User: What is the target, and where does this nanobody sit on it?

Target: MNRIYLESNTAQVSYNPQEGFFRLTIKKFIKDEDFKEVLQRVMKWFSEHESTKILNDFRNFKGVSPALQEWVTKTYYPNMVKGGLKQAALVLNNDVFAKVSGKKVKSEVDMMFLYKAFPSIEEAEGWLAQTSKY

Starting nanobody: QVQLVESGGGLVQPGGSLRLSCVASGFTLSAYYANWFRQAPGKEREFVAGVNLGGSITYYADSVKGRFTVSRDDAKNTVYLQMNSLKPEDTGVYYCKRDGLLGIDYLWGQGTQVTVSS

Predicted complex (target, then binder):
């Protein structure tokens, strides 16, 4: 069912043809260089596939440096938007999710695309299956 | 309400010190990266220093290494920037920023002015 584009000890990239979204899974700690390479490949495959949706399964993601976070915001996301990105779901473990989304207070974010955090894959998939709106 | 509020800026002579504070309200700061940026007039915001989730790893721009120290007090939901040996080029508005993973769910503070001048 899912097509596997990349499989390694730290990451998997797949595409779900029935639901129409890419999935990026980070399995554990990943070095900056390796994470950047994964994201560069995702940008290419995402654009070639003309996708609009991605699920980031980051339940086991330990983060990367602020310098690479900066590259993500200034280079990765703008290129994903140019390639058609409209929705991104972020799946976090329950403890992290509770801390991030425990308040119903709106925060100001750069809304280049729709994003939401979820405590489960099932909820994230459900949200991505809906018709997207800006 | 969800916000970040910076304080501790001011006017200081070259070689002086300042300690900035950033207090988070409406969310748990330890669930995010806590970063400091600064912006001089007419320039882009630039990264200064930051701390990852849980506070175990700190990061510094080359221009501030050895002079600035970032730290976090989770009991007070606060991140600090200790600035020593200040130089005129450190002048600018200092912003606190929370970052979620991959820059999703970020939030900027309103900024505090730091002026280093004779």
């Amino acid at each position: 069912m899912n097509r596997i584009y990349l499989e390694s000890n730290t990451a998997q990239v797949s595409y779900n043809p029935q639901e129409g979204f890419f999935r990026l899974t980070i399995k554990k700690f990943i070095k900056d260089e390796d994470f950047k390479e994964v994201l560069q490949r995702v940008m290419k495959w995402f654009s070639e596939h003309e996708s609009t949706k991605i699920l980031n399964d980051f339940r086991n993601f330990k983060g990367v440096s602020p310098a690479l976070q900066e590259w993500v915001t200034k280079t990765y996301y703008p290129n994903m938007v140019k390639g058609g990105l409209k929705q991104a779901a972020l799946v976090l473990n329950n403890d992290v999710f509770a801390k991030v989304s425990g308040k119903k207070v709106k925060s100001e974010v750069d809304m280049m695309f729709l994003y939401k955090a979820f405590p489960s894959i099932e909820e994230a998939e459900g949200w991505l299956a809906q018709t997207s709106k800006y | 309400q969800v916000q970040l509020v910076e304080s501790g800026g001011g006017l200081v002579q070259p070689g002086g010190s300042l300690r900035l504070s950033c207090v988070a309200s409406g969310f748990t700061l330890s669930a995010y990266y806590a970063n400091w940026f600064r912006q001089a007039p007419g320039k882009e915001r630039e990264f200064v220093a930051g701390v990852n989730l849980g506070g175990s790893i700190t990061y510094y721009a080359d221009s501030v290494k050895g002079r600035f120290t970032v730290s976090r007090d989770d009991a007070k939901n606060t991140v600090y920037l200790q600035m020593n040996s200040l130089k005129p080029e450190d002048t600018g508005v200092y912003y606190c920023k929370r970052d979620g993973l991959l820059g999703i769910d970020y939030l900027w503070g309103q900024g505090t002015q730091v002026t280093v001048s004779s």

Model: It is a STAS/SEC14 domain-containing protein from Cytophagales. Its site includes a hydrophobic patch around Phe58, Leu90 and Tyr115, the Gly63–Pro66 stretch, and a helix bearing Lys99 and Val100. All structures and outcomes here are computed, not measured. Numbering is sequential along each chain, without an antibody scheme.

User: What do Ile104Val and Leu107Arg do in CDR3?

Model: Ile104 rests on target Leu90 and Tyr115, while Leu107 has no lasting partner. Predicted affinity is essentially unchanged, so the parent sequence stays. The smaller valine keeps target Tyr115 and trades Leu90 for Val105, perhaps an even exchange. Arg107 finds no regular contact.

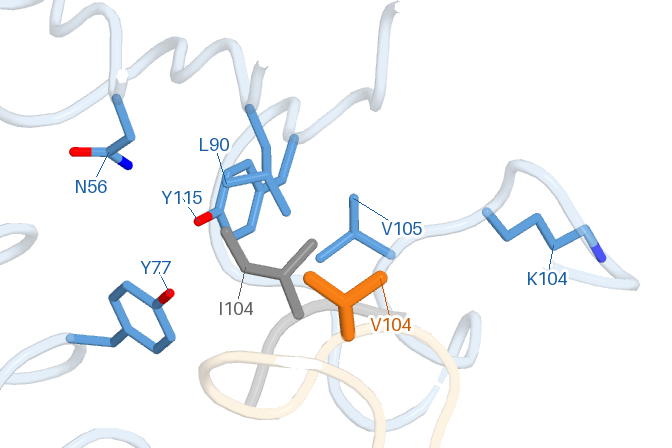
Ile104Val near target Leu90, Val105 and Tyr115, with the old side chain gray, the new orange and target residues blue. Only one of the repeated predictions is pictured each time, with dashes for its possible hydrogen bonds; the text follows the consensus of the predictions, so the two can differ.

User: And Ser30Tyr with Tyr32Leu in CDR1?

Model: Ser30 grazes target Lys99, and Tyr32 lies against target Val100. This variant scores below the parent sequence. It cannot be placed reliably, so contacts offer no explanation.

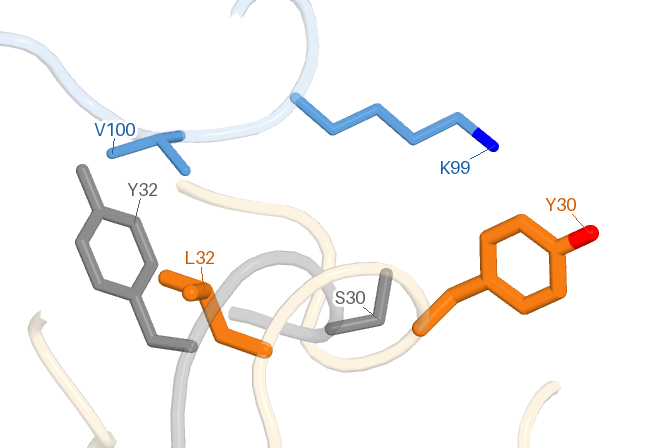
Ser30Tyr and Tyr32Leu beside target Lys99 and Val100.

User: What about Ile104Leu with Tyr106Gly?

Model: Ile104 touches target Leu90 and Tyr115; Tyr106 brushes target Ser107 and Glu108. Predicted affinity increases, and both edits carry forward. Leu104 keeps the same partners, but the binder shifts, adding hydrogen bonds from its Arg98 to the target's Lys103 backbone and from its Leu101 backbone to target Tyr115. Losing a bulky ring may let the loop resettle, though neither edit is isolated.

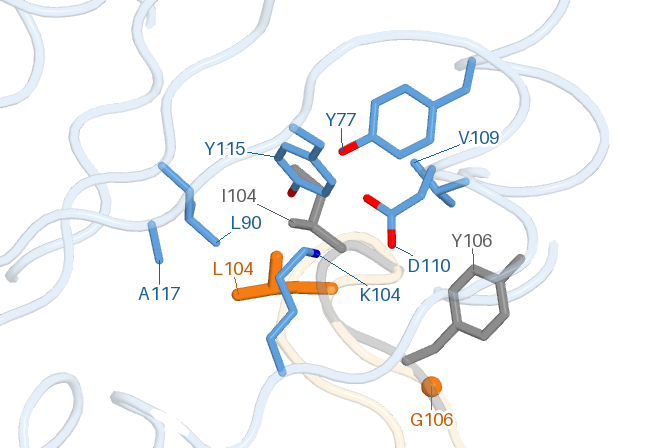
Ile104Leu and Tyr106Gly with target Tyr77, Leu90 and Tyr115.

User: How does Tyr32Met with Tyr59Asn fare?

Model: Tyr32 meets target Val100, and Tyr59 in CDR2 covers target Val64, Ser65 and Pro66. Predicted affinity decreases sharply, leaving no dependable pose. Removing both rings may cost too much packing surface.

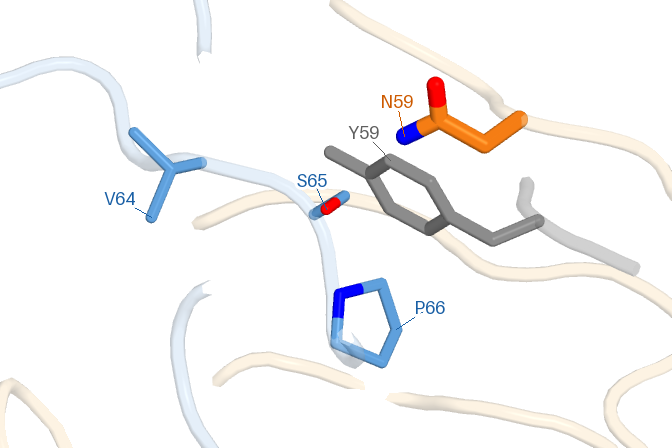
Tyr59Asn beside target Val64, Ser65 and Pro66.

User: And Leu102Asp with Leu104Ile?

Model: Leu102 nestles against target Phe35, Phe58, Val72 and Tyr77, its backbone bonding to Gln69, Tyr77 and Tyr115. Leu104 contacts target Leu90 and Tyr115. The variant scores above the parent sequence and replaces it.

Asp102 sits against target Phe58, Leu90 and Tyr115, hydrogen bonding to that tyrosine, while Ile104 reaches target Tyr77, Val109, Phe113 and Tyr115. Binder Asn35 gains a hydrogen bond to target Gln69, although the recent bonds from binder Arg98 and Leu101 disappear. A charge among hydrophobic residues is usually costly, but the tyrosine bond and rearranged packing may compensate.

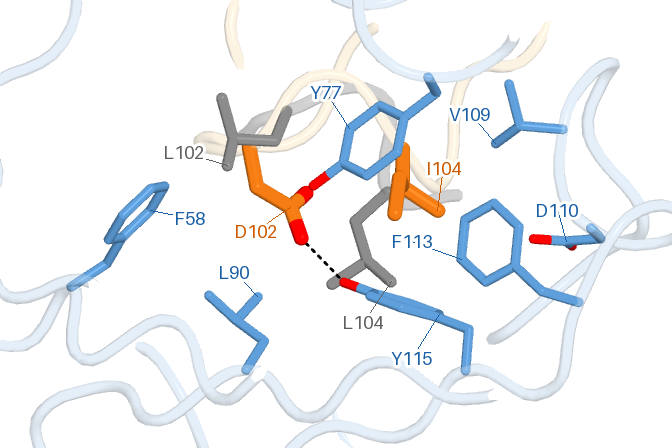
Leu102Asp and Leu104Ile among target Phe58, Tyr77, Leu90 and Tyr115.

User: What happens with Tyr33Trp and Ile104Leu?

Model: Tyr33 touches target Gly63 and Gln69 and hydrogen bonds to the Val64 backbone; Ile104 has the partners just described. Predicted affinity decreases. Trp33 meets target Gly63 and Val64 without that bond, and Leu104 retains only target Tyr77 and Tyr115. Binder Lys97 also loses its salt bridge to target Glu108. Any of these losses could contribute.

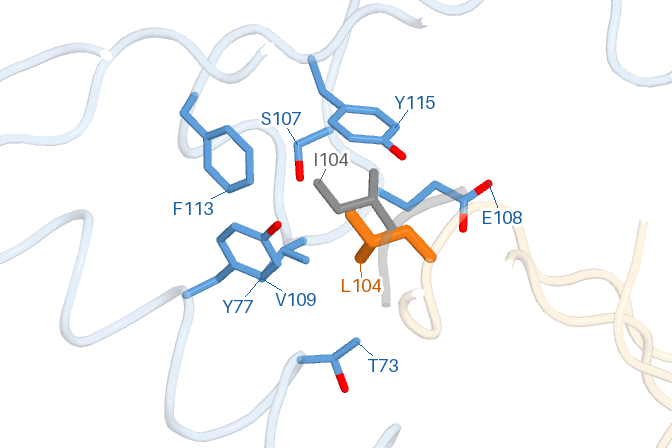
Ile104Leu near target Tyr77, Val109, Phe113 and Tyr115.

User: And Tyr32Asp with Leu101Trp?

Model: Tyr32 leans on target Val100, and Leu101 on target Phe61. This pair scores far below the parent sequence, with no trustworthy placement. Charge beside valine or crowding by tryptophan could be responsible.

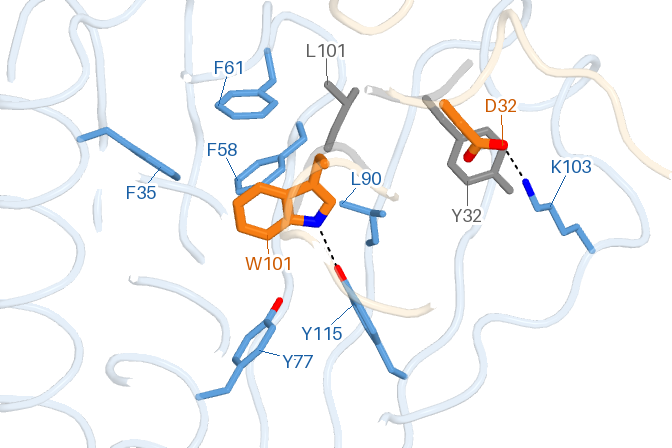
Leu101Trp and Tyr32Asp with target Phe58, Phe61 and Lys103.

User: What about Ser30Asn with Tyr59Phe?

Model: Ser30 skims target Lys99, while Tyr59 rests on target Ser65 and Pro66. Predicted affinity decreases steeply, and the pose is uncertain. Phenylalanine preserves the ring, so the missing hydroxyl or the new asparagine may matter.

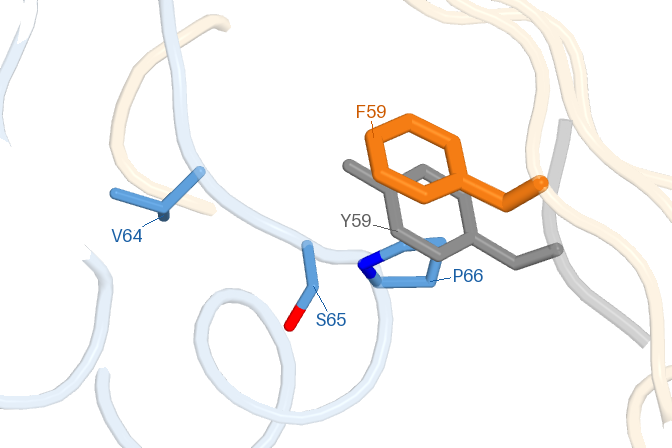
Tyr59Phe beside target Val64, Ser65 and Pro66.

User: And Tyr32Thr with Tyr59Asn?

Model: Tyr32 contacts target Val100; Tyr59 contacts target Ser65 and Pro66. The variant scores far below the parent sequence and lacks a reliable pose. Small polar side chains may be poor substitutes for these broad rings.

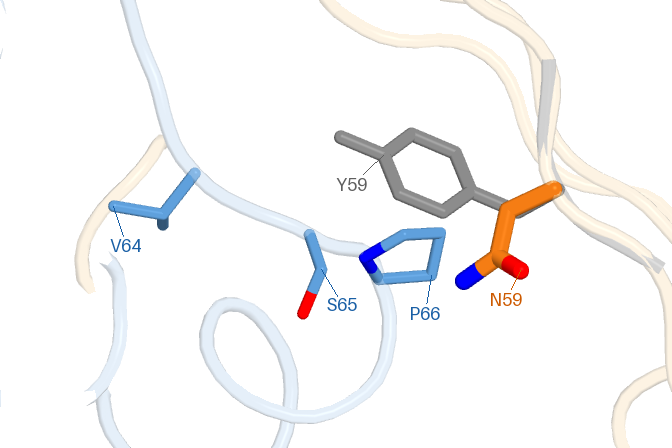
Tyr59Asn, overlaid on the earlier pose, near target Val64, Ser65 and Pro66.

User: What do Asn35Pro and Asp105Glu do?

Model: Asn35 touches target Pro66 and hydrogen bonds to Gln69, whereas Asp105 just reaches target Val105 and Ser107. There is a large decrease in predicted affinity, with no clear placement. Proline lacks asparagine's side-chain amide and may distort the backbone, though Glu105 could contribute.

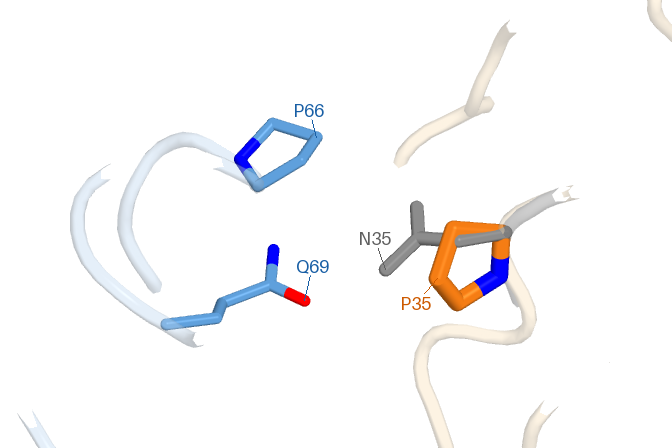
Asn35Pro, overlaid on the earlier pose, near target Pro66 and Gln69.

User: And Gly26Leu with Ala31Ser?

Model: Gly26 has no consistent partner, and Ala31 sits against target Lys99. This variant scores far below the parent sequence. Its pose is unresolved, so altered CDR1 shape is only a guess.

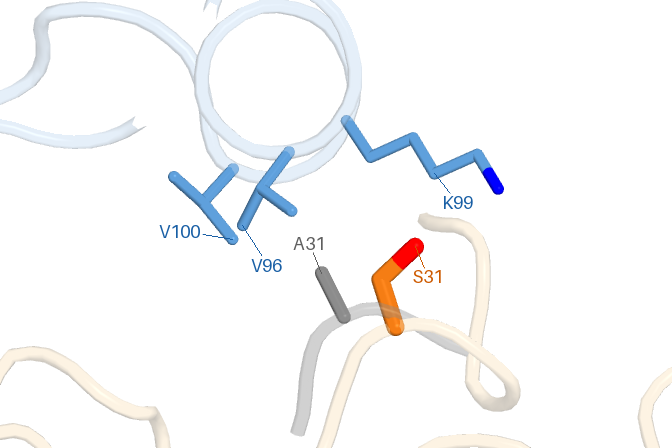
Ala31Ser beside target Val96, Lys99 and Val100.

User: How about Tyr32Phe with Asp102Leu?

Model: Tyr32 meets target Val100; Asp102 touches target Phe58 and Leu90 and bonds to Tyr115. Predicted affinity decreases greatly. Phe32 keeps its partner, while Leu102 returns to target Phe35, Phe58 and Val72 without the Tyr115 bond. Binder Asn35 also loses its bond to target Gln69. This suggests aspartate supports the wider arrangement, without clearing Phe32 of blame.

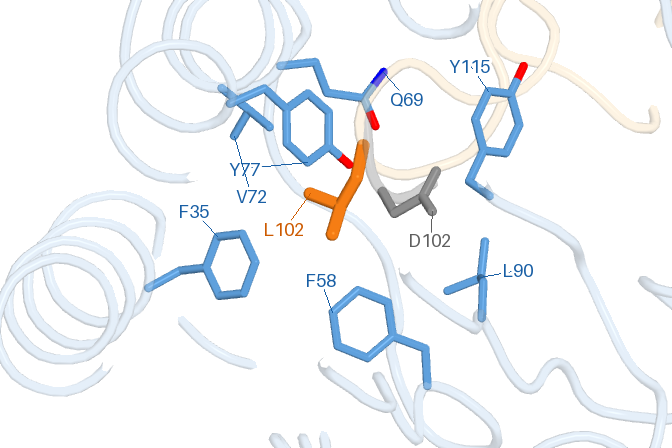
Asp102Leu among target Phe35, Phe58, Val72 and Tyr115.

User: And Asn35Thr with Gly106Asn?

Model: Asn35 engages target Pro66 and Gln69, and Gly106 lightly touches target Lys106 and Ser107. The result scores far below the parent sequence, without a credible pose. Threonine may be too short for the hydrogen bond, or CDR3 may need glycine's flexibility.

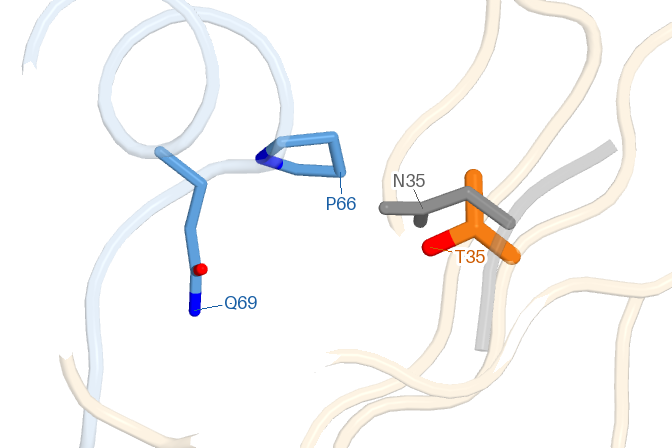
Asn35Thr beside target Pro66 and Gln69.

User: What about Tyr33Val with Asp102Tyr?

Model: Besides packing, Tyr33 bonds to the target's Val64 backbone, and Asp102 to target Tyr115. Predicted affinity decreases markedly, and placement is unreliable. Valine's side chain cannot hydrogen bond, and Tyr102 may crowd the patch.

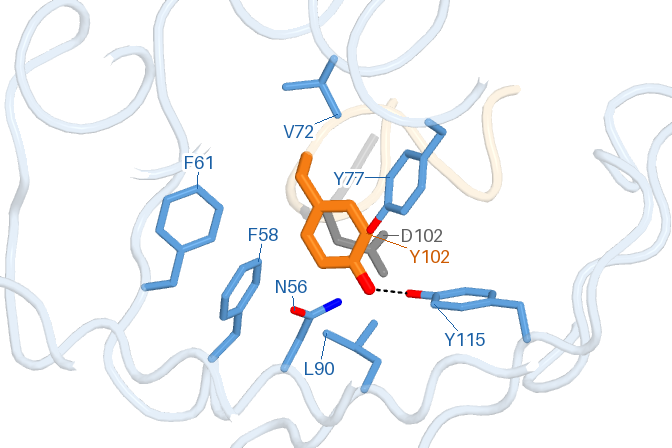
Asp102Tyr among target Phe58, Leu90 and Tyr115.

User: And Ser30Ala with Asp99Gln?

Model: Ser30 grazes target Lys99; Asp99 scarcely meets target Gln69 and Thr73. Predicted affinity increases, and both edits are kept. Ala30 settles against target Lys99, and Gln99 hydrogen bonds to target Thr73. Binder Lys97 gains a salt bridge to target Glu70, while binder Tyr32 leaves target Val100. Glutamine's reach and neutrality may suit this acidic neighborhood, though alanine could share the credit.

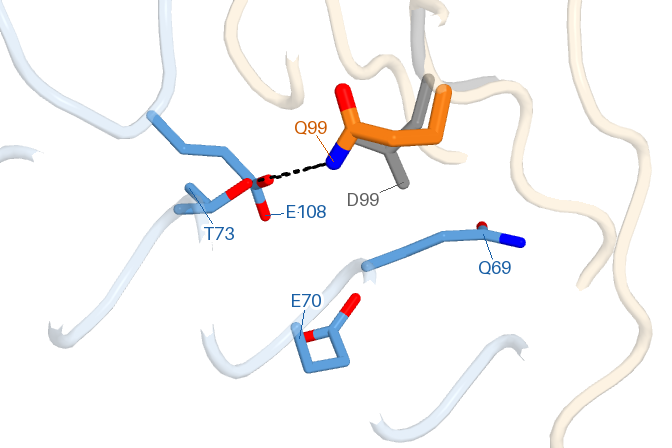
Asp99Gln near target Gln69, Glu70, Thr73 and Glu108.

User: Which design is best overall?

Model: The best is that variant: QVQLVESGGGLVQPGGSLRLSCVASGFTLAAYYANWFRQAPGKEREFVAGVNLGGSITYYADSVKGRFTVSRDDAKNTVYLQMNSLKPEDTGVYYCKRQGLDGIDGLWGQGTQVTVSS

It carries Ser30Ala, Asp99Gln, Leu102Asp and Tyr106Gly, with position 104 back at isoleucine. It scores far above the start, and its predicted interface is moderately confident.

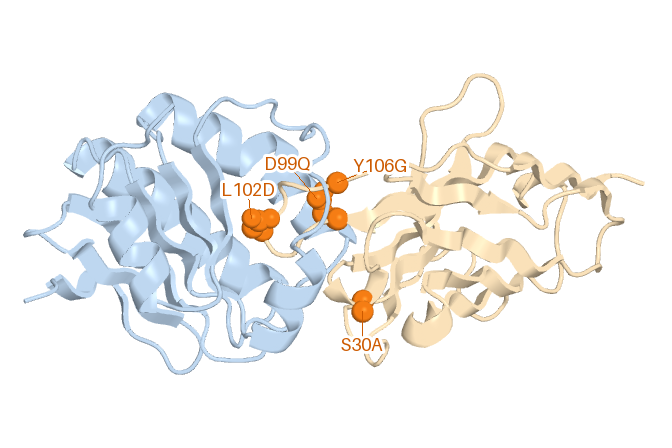
The final complex, with the target pale blue, the binder pale orange and side chains differing from the start as orange spheres.

User: What does this target want from a binder?

Model: The predictions favor a CDR3 mixing hydrophobic and polar side chains: Leu101 and Ile104 against target aromatics, Asp102 bonding to target Tyr115, Gln99 reaching target Thr73, and Lys97 pairing with target glutamates, alongside a flexible Gly106. Elsewhere they favor small Ala30 and Ala31 against target Lys99, with Tyr33, Asn35, Phe47 and Tyr59 supplying rings and hydrogen bonds along target Gly63 to Gln69.

They disfavor leucine or tyrosine at binder position 102, and replacing binder Tyr32, Tyr33, Asn35 or Tyr59. Because the edits come in pairs, each individual preference remains an inference.